A nanobody against the molybdopterin synthase sulfur carrier subunit

The nanobody covers a largely hydrophobic face of the target's β-sheet, together with a neighbouring charged helix and the C-terminal tail. The target is the molybdopterin synthase sulfur carrier subunit from Gammaproteobacteria. All structures and binding outcomes here are computed rather than measured.

Target sequence: MMFSIQYFASVREQLGSAGETLEASGQIHTVADLTAMLAARGGAWTVLEDRHAVLVAVDQTVADRNRALTGHEEVAFFPPMTGG

Starting nanobody: DVQLVESGGGLVQAGGSLRLSCAASGFTVSSADMYWGRQAPGKGREWVSGIFADGGKIYYASSVKGRFTISRDNAKNTLYLQMNNLKPEDTALYYCATPKSSSRPYGDDDYYWGQGTQVTVSS

Predicted starting complex, target first:
């Protein structure tokens, strides 16, 4: 599986990366799985699992952490515009 | 100094179209992350669409993807939301927002907000 990942705004600043191509095992089935793999790097990366601090988009559409992945998607992480 | 002024709302029949504008001052729209949000009566605010300063990348909520288009006009320092195939559930106060540059945006006080423009879609 090969994901094109982008990090924006304060997420980019906290991680020190604007993006990457991630080659991953076949055990990534959802956004939550992908996020957990990235967060396992530790340190600043653990913020990606905080769904109140980081919003995720898949192929230009904001998605829930349960969104299914097929292994060819563009995934973006960025801070939310919080609402009530 | 930062100010966002929305316009272009109104009453429209289902299936119709509206174009919203967000005139910005105190910063350059092309250099900022810009968002559209909406709030229906008695509901929380919903994120609708965003355009990021980095490469102008554009993202949409699933409820509006394919119907709404965000854009900006750098010469006019203005953000737009073209809304097509409007539905009664799109009825809301629409507002634009931009994150404050000095903080990580984890709450409402981390954003500059416009006052909003009302969109009402009749069935």
């Amino acid at each position: 599986m090969m994901f094109s990942i982008q990090y924006f705004a304060s997420v980019r600043e906290q991680l020190g990366s604007a993006g990457e191509t991630l080659e991953a095992s076949g055990q990534i089935h959802t956004v939550a799985d992908l996020t957990a793999m990235l967060a396992a790097r530790g340190g600043a990366w653990t913020v990606l699992e905080d769904r109140h601090a980081v919003l995720v988009a898949v192929d230009q559409t904001v998605a829930d952490r349960n969104r299914a992945l097929t292994g060819h998607e563009e995934v973006a992480f960025f801070p939310p515009m919080t609402g009530g | 100094d930062v100010q966002l002024v929305e316009s272009g709302g109104g009453l429209v029949q289902a299936g119709g179209s509206l174009r919203l504008s967000c005139a910005a001052s105190g910063f350059t729209v092309s250099s900022a992350d810009m968002y559209w949000g909406r709030q229906a009566p008695g509901k929380g605010r919903e994120w609708v669409s965003g355009i990021f300063a980095d490469g102008g990348k554009i993202y949409y909520a699933s409820s509006v993807k394919g119907r709404f288009t965000i854009s900006r006009d750098n010469a006019k320092n203005t953000l737009y939301l073209q809304m097509n195939n409007l539905k009664p559930e799109d009825t809301a106060l629409y507002y634009c927002a931009t994150p404050k540059s000095s903080s990580r945006p984890y709450g409402d006080d981390d954003y500059y907000w416009g006052q909003g423009t009302q969109v009402t879609v009749s069935s």

At the start, the binder's CDR2 lies across the sheet, while CDR3 reaches the helix and tail. Each candidate is made from the working design, the best so far, and compared with it. Mutations are always in the binder.

The first candidate, R104S with Y106T in CDR3, comes out about level in the prediction. R104 rested against target S10 and Q14, while Y106 touched target A53 and hydrogen-bonded to Q14. The serine takes over that bond, but the threonine only grazes target G83. Neither mutation is kept.

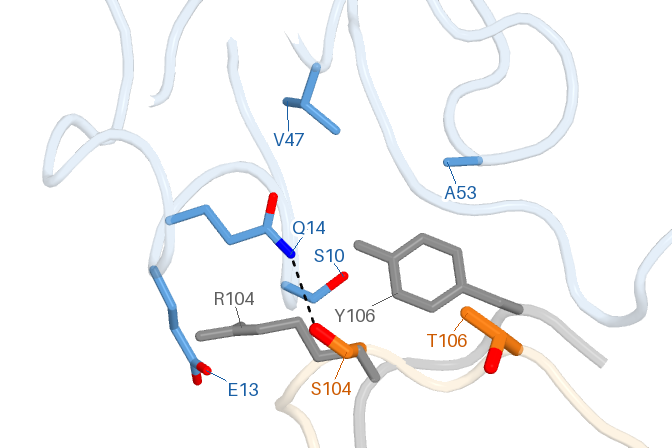
R104S and Y106T near target S10, Q14 and A53, with old side chains gray, new ones orange and target residues blue. In every panel, a dashed line is a polar contact in that particular model; some don't hold up in repeat predictions, and the text doesn't count them.

R104A with Y106S comes out ahead in the prediction. The contacts with target Q14 go, but S106 settles against target P80, and the backbones of binder A104 and S102 hydrogen-bond to target S10. These small residues may let the loop seat better, although binder Y111 loses its bond to target P80. This becomes the working design.

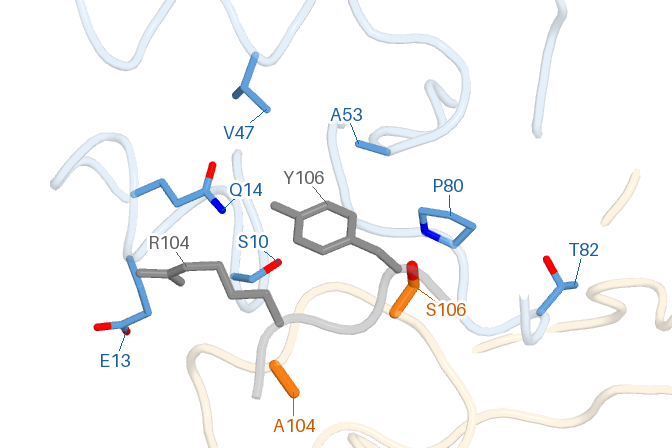
R104A and Y106S among target S10, Q14, A53 and P80.

D109G with Y111I, also in CDR3, leaves the prediction about unchanged. Position 109 has no lasting contact either way, and isoleucine gives up the tyrosine's contact with target M81, which seems dispensable in this pairing. The working design stays.

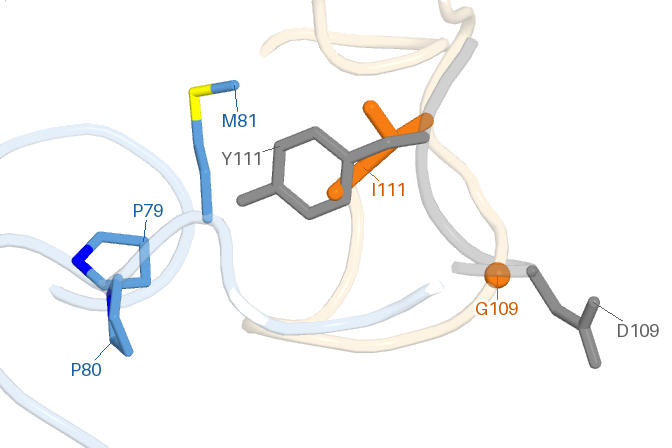
D109G and Y111I with target P79, P80 and M81.

F52V in CDR2 with S106W falls far behind, with no reliable pose predicted. F52 lay against target F8 and F78, and S106 against target P80. Valine may cover the aromatic patch poorly, or tryptophan may crowd the tail.

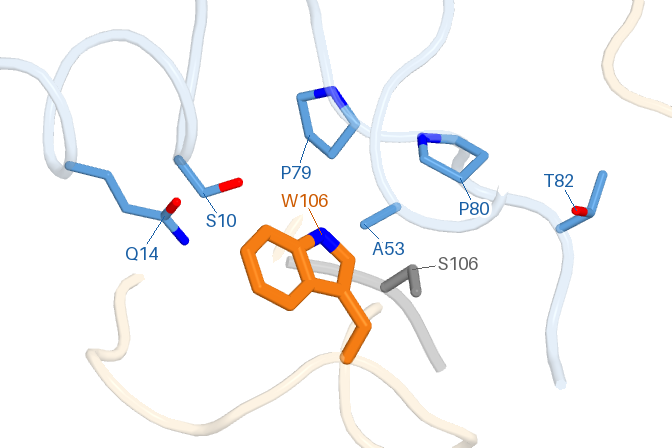
S106W laid onto the earlier design's pose, near target A53, P79 and P80.

Pairing F52Q with S103G in CDR3 also puts the prediction far behind, and the binder cannot be placed with confidence. S103 only brushed target S10 and E13, so the lost ring is a likelier cause, though glycine could also loosen the loop.

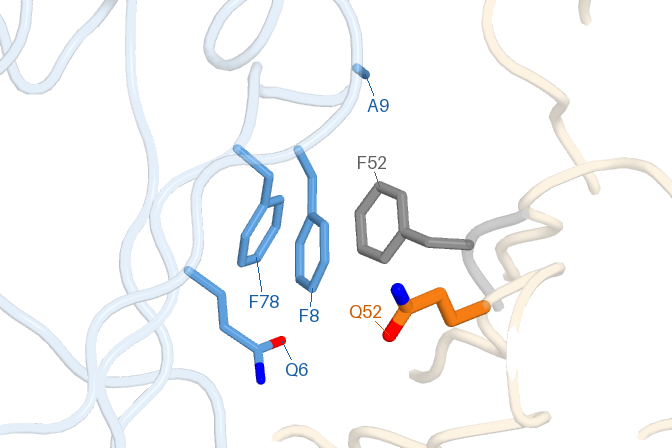
F52Q beside target F8 and F78.

D33T in CDR1 with Y111L comes out far behind, again without a dependable pose. D33 skimmed target A9, and Y111 met target M81. Since isoleucine was tolerated at 111, suspicion falls on D33T, but the contacts do not explain the drop.

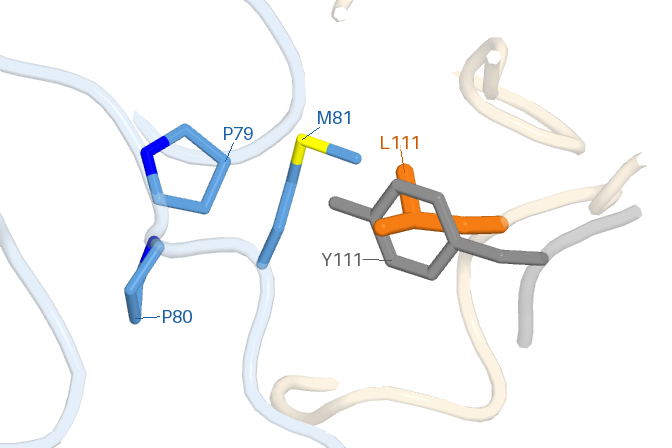
Y111L beside target P79, P80 and M81.

F52E with K57I, both in CDR2, lands far behind in the prediction, its pose uncertain. Both original residues touched target F8, and K57 formed a salt bridge with target E74. An acid facing an aromatic patch and the loss of that charge pair are both plausible costs.

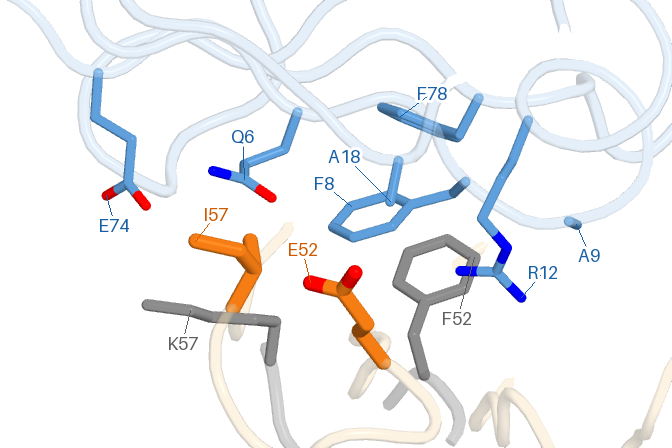
F52E and K57I near target F8, E74 and F78.

F52Q with Y59F in CDR2 comes out behind. Glutamine still meets target F8 and hydrogen-bonds to the backbone of target Y7 and A18, but leaves F78. Phenylalanine keeps most of the tyrosine's neighbours. The pose shifts, separating binder W47 from target L55 and V62, and binder Y35 from target M81. The new polar bonds apparently do not repay the lost packing.

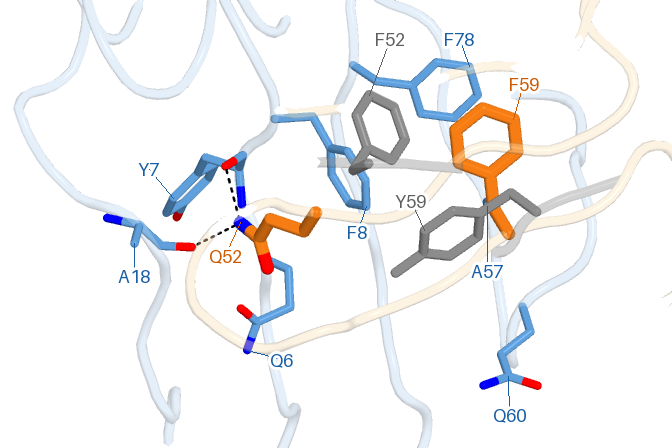
F52Q and Y59F among target Y7, F8, A18 and F78.

Y35S in CDR1 with F52Y ends up behind in the prediction. Serine still touches target M81, and the new tyrosine target F8 and F78. Nearby, the salt bridge to target R12 passes from binder D54 to D33, and binder S102 loses its bond to target S10. This rearrangement may be the cost, but neither mutation can be singled out.

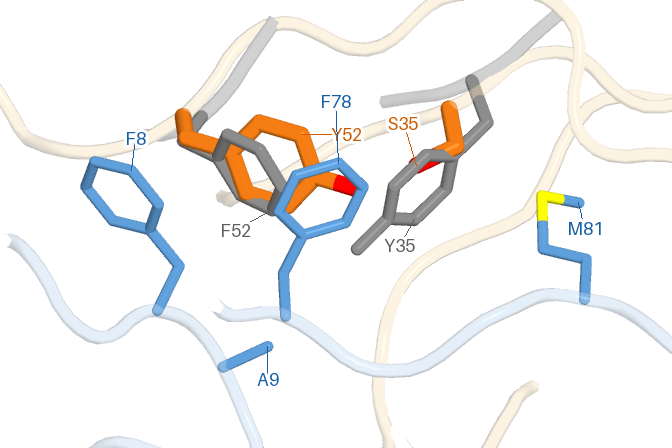
Y35S and F52Y with target F8, F78 and M81.

S102R with P105G in CDR3 moves ahead in the prediction. Where serine made a backbone bond to target S10, arginine lies along target E13 and forms a salt bridge with it, despite the like charge of target R12 nearby. Position 105 makes only glancing contact before and after. The charge pair is a likely benefit, though glycine's flexibility may contribute. Both mutations are carried forward.

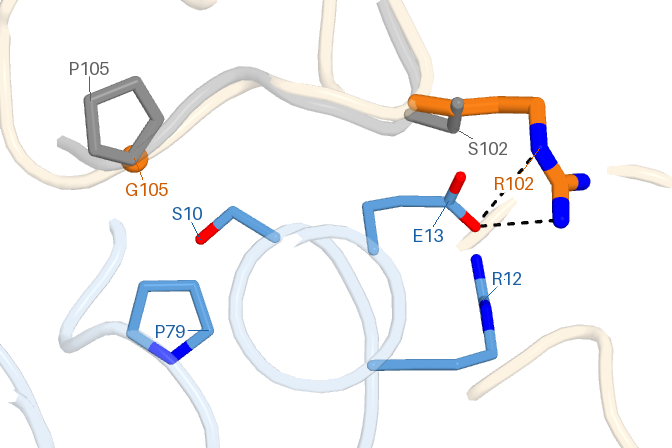
S102R and P105G near target S10, R12, E13 and P79.

I58G in CDR2 with S106V comes out ahead. Isoleucine hardly reached target Q60, whereas glycine hydrogen-bonds to it through the backbone. Valine adds target A53 and G83 to the serine's contact with P80, plausibly filling a small nonpolar hollow, and binder Y111 regains its bond to the target P80 backbone. Either mutation could account for the gain, and both join the working design.

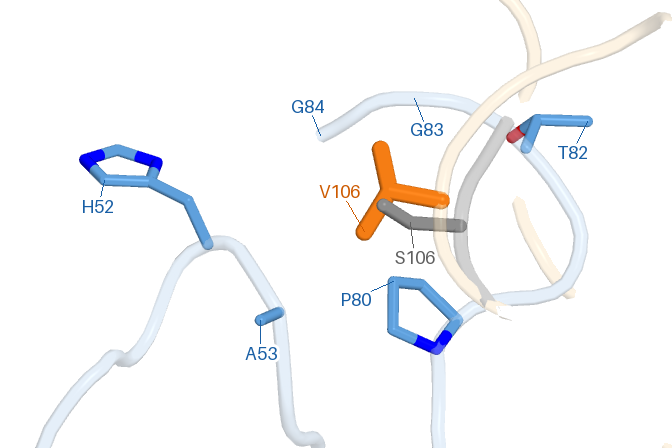
S106V among target A53, P80 and G83.

With Y35G and F52M, the prediction drops far behind. Methionine still reaches target F8 and F78, but glycine leaves almost nothing against target M81. Uncovering that hydrophobic side chain may be costly, as may replacing a flat ring at 52 with a flexible chain.

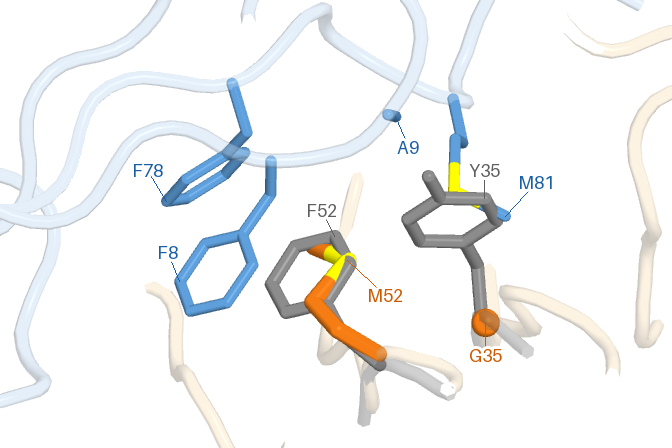
Y35G and F52M with target F8, F78 and M81.

Y59N with V106E comes out far behind. The tyrosine spread over target F8, A57, Q60 and A76, which the shorter asparagine scarcely reaches. Glutamate keeps target P80 but loses A53 and G83. Both swaps put polar groups where nonpolar packing seems preferred.

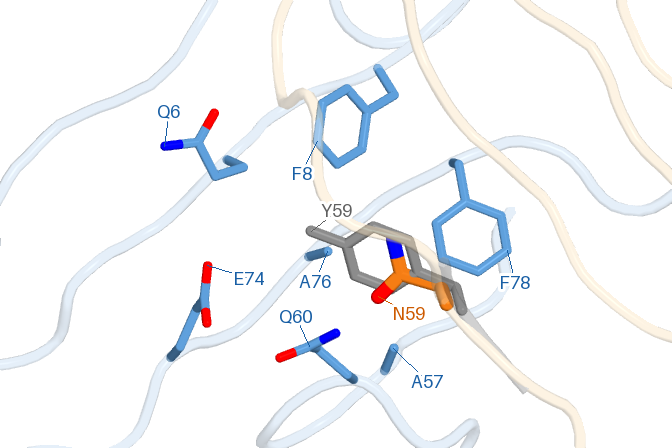
Y59N facing target F8, A57, Q60 and A76.

K57V with V106L falls behind in the prediction. Valine at 57 retains contact with target Q60 but cannot form the salt bridge to target E74. Leucine holds target A53 and P80 yet loses G83, suggesting that extra length brings no better fit. Hydrogen bonds from binder G58 and Y111 also disappear.

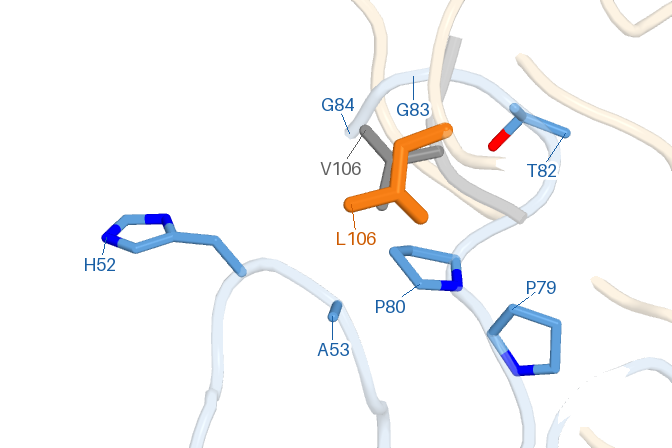
V106L among target A53, P80 and G83.

Y59L with G107D in CDR3 puts the candidate far behind. Leucine keeps much of the tyrosine's footprint, trading target A76 for F78. G107 lay lightly along the target's tail, where aspartate finds no stable partner. Binder W47, V106 and Y111 also lose contacts, so the disturbance appears to spread beyond the mutated sites.

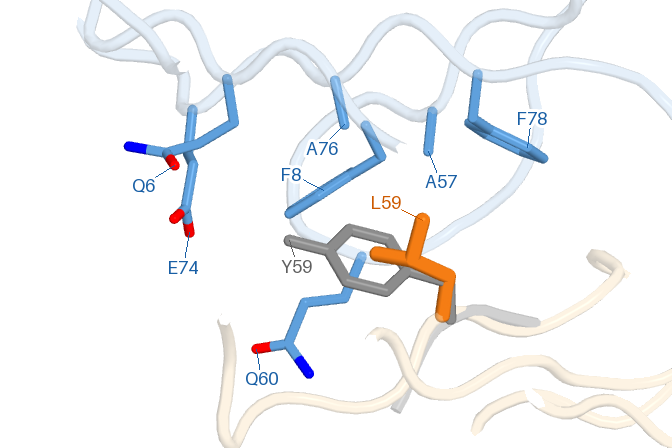
Y59L facing target F8, A57, A76 and F78.

K57R with R102Y comes out behind in the prediction. Arginine at 57 preserves the salt bridge to target E74 and adds a hydrogen bond to target Q60. Tyrosine at 102 loses the bridge to target E13 and only brushes the helix, and binder A104 no longer bonds to target S10. That makes R102Y the likelier cause.

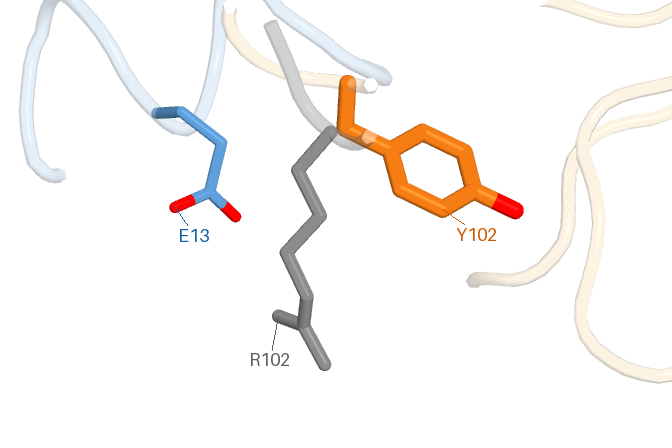
R102Y beside target E13.

The best design overall carries I58G, S102R, R104A, P105G and Y106V. It comes out far ahead of the start in the prediction, with moderate confidence in its modelled interface.

Final nanobody: DVQLVESGGGLVQAGGSLRLSCAASGFTVSSADMYWGRQAPGKGREWVSGIFADGGKGYYASSVKGRFTISRDNAKNTLYLQMNNLKPEDTALYYCATPKSRSAGVGDDDYYWGQGTQVTVSS

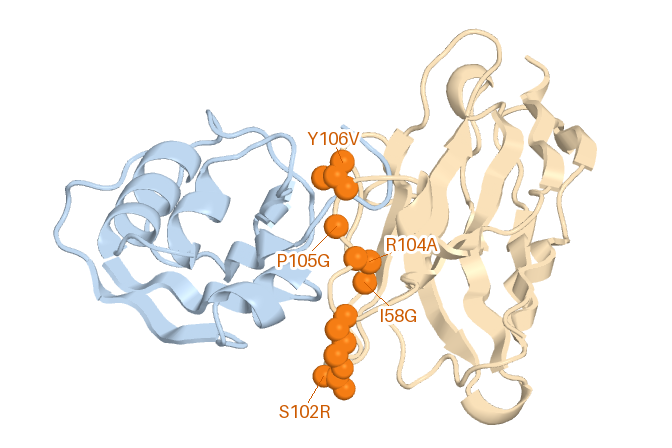
The whole final complex, with the target pale blue, the binder pale orange and side chains that differ from the start as orange spheres.

The predictions favor a binder that covers the sheet and tail with aromatic side chains: F52 over target F8 and F78, Y59 over target F8, A57 and A76, and Y35, W47 and W113 around target M81. At the edges they favor positive charges at binder 57 and 102, facing target E74 and E13. Small residues suit binder 58, 104 and 105, with backbone bonds from 58 to target Q60 and from 104 to target S10, and a compact valine at 106 fits between target A53 and the tail.

Because the mutations came in pairs, these preferences are inferences. Still, every candidate that replaces binder Y35, F52, K57 or Y59 comes out behind, even with a similar side chain. The predictions argue against disturbing those residues, removing the charge at 102, or putting a bulky or acidic residue at 106.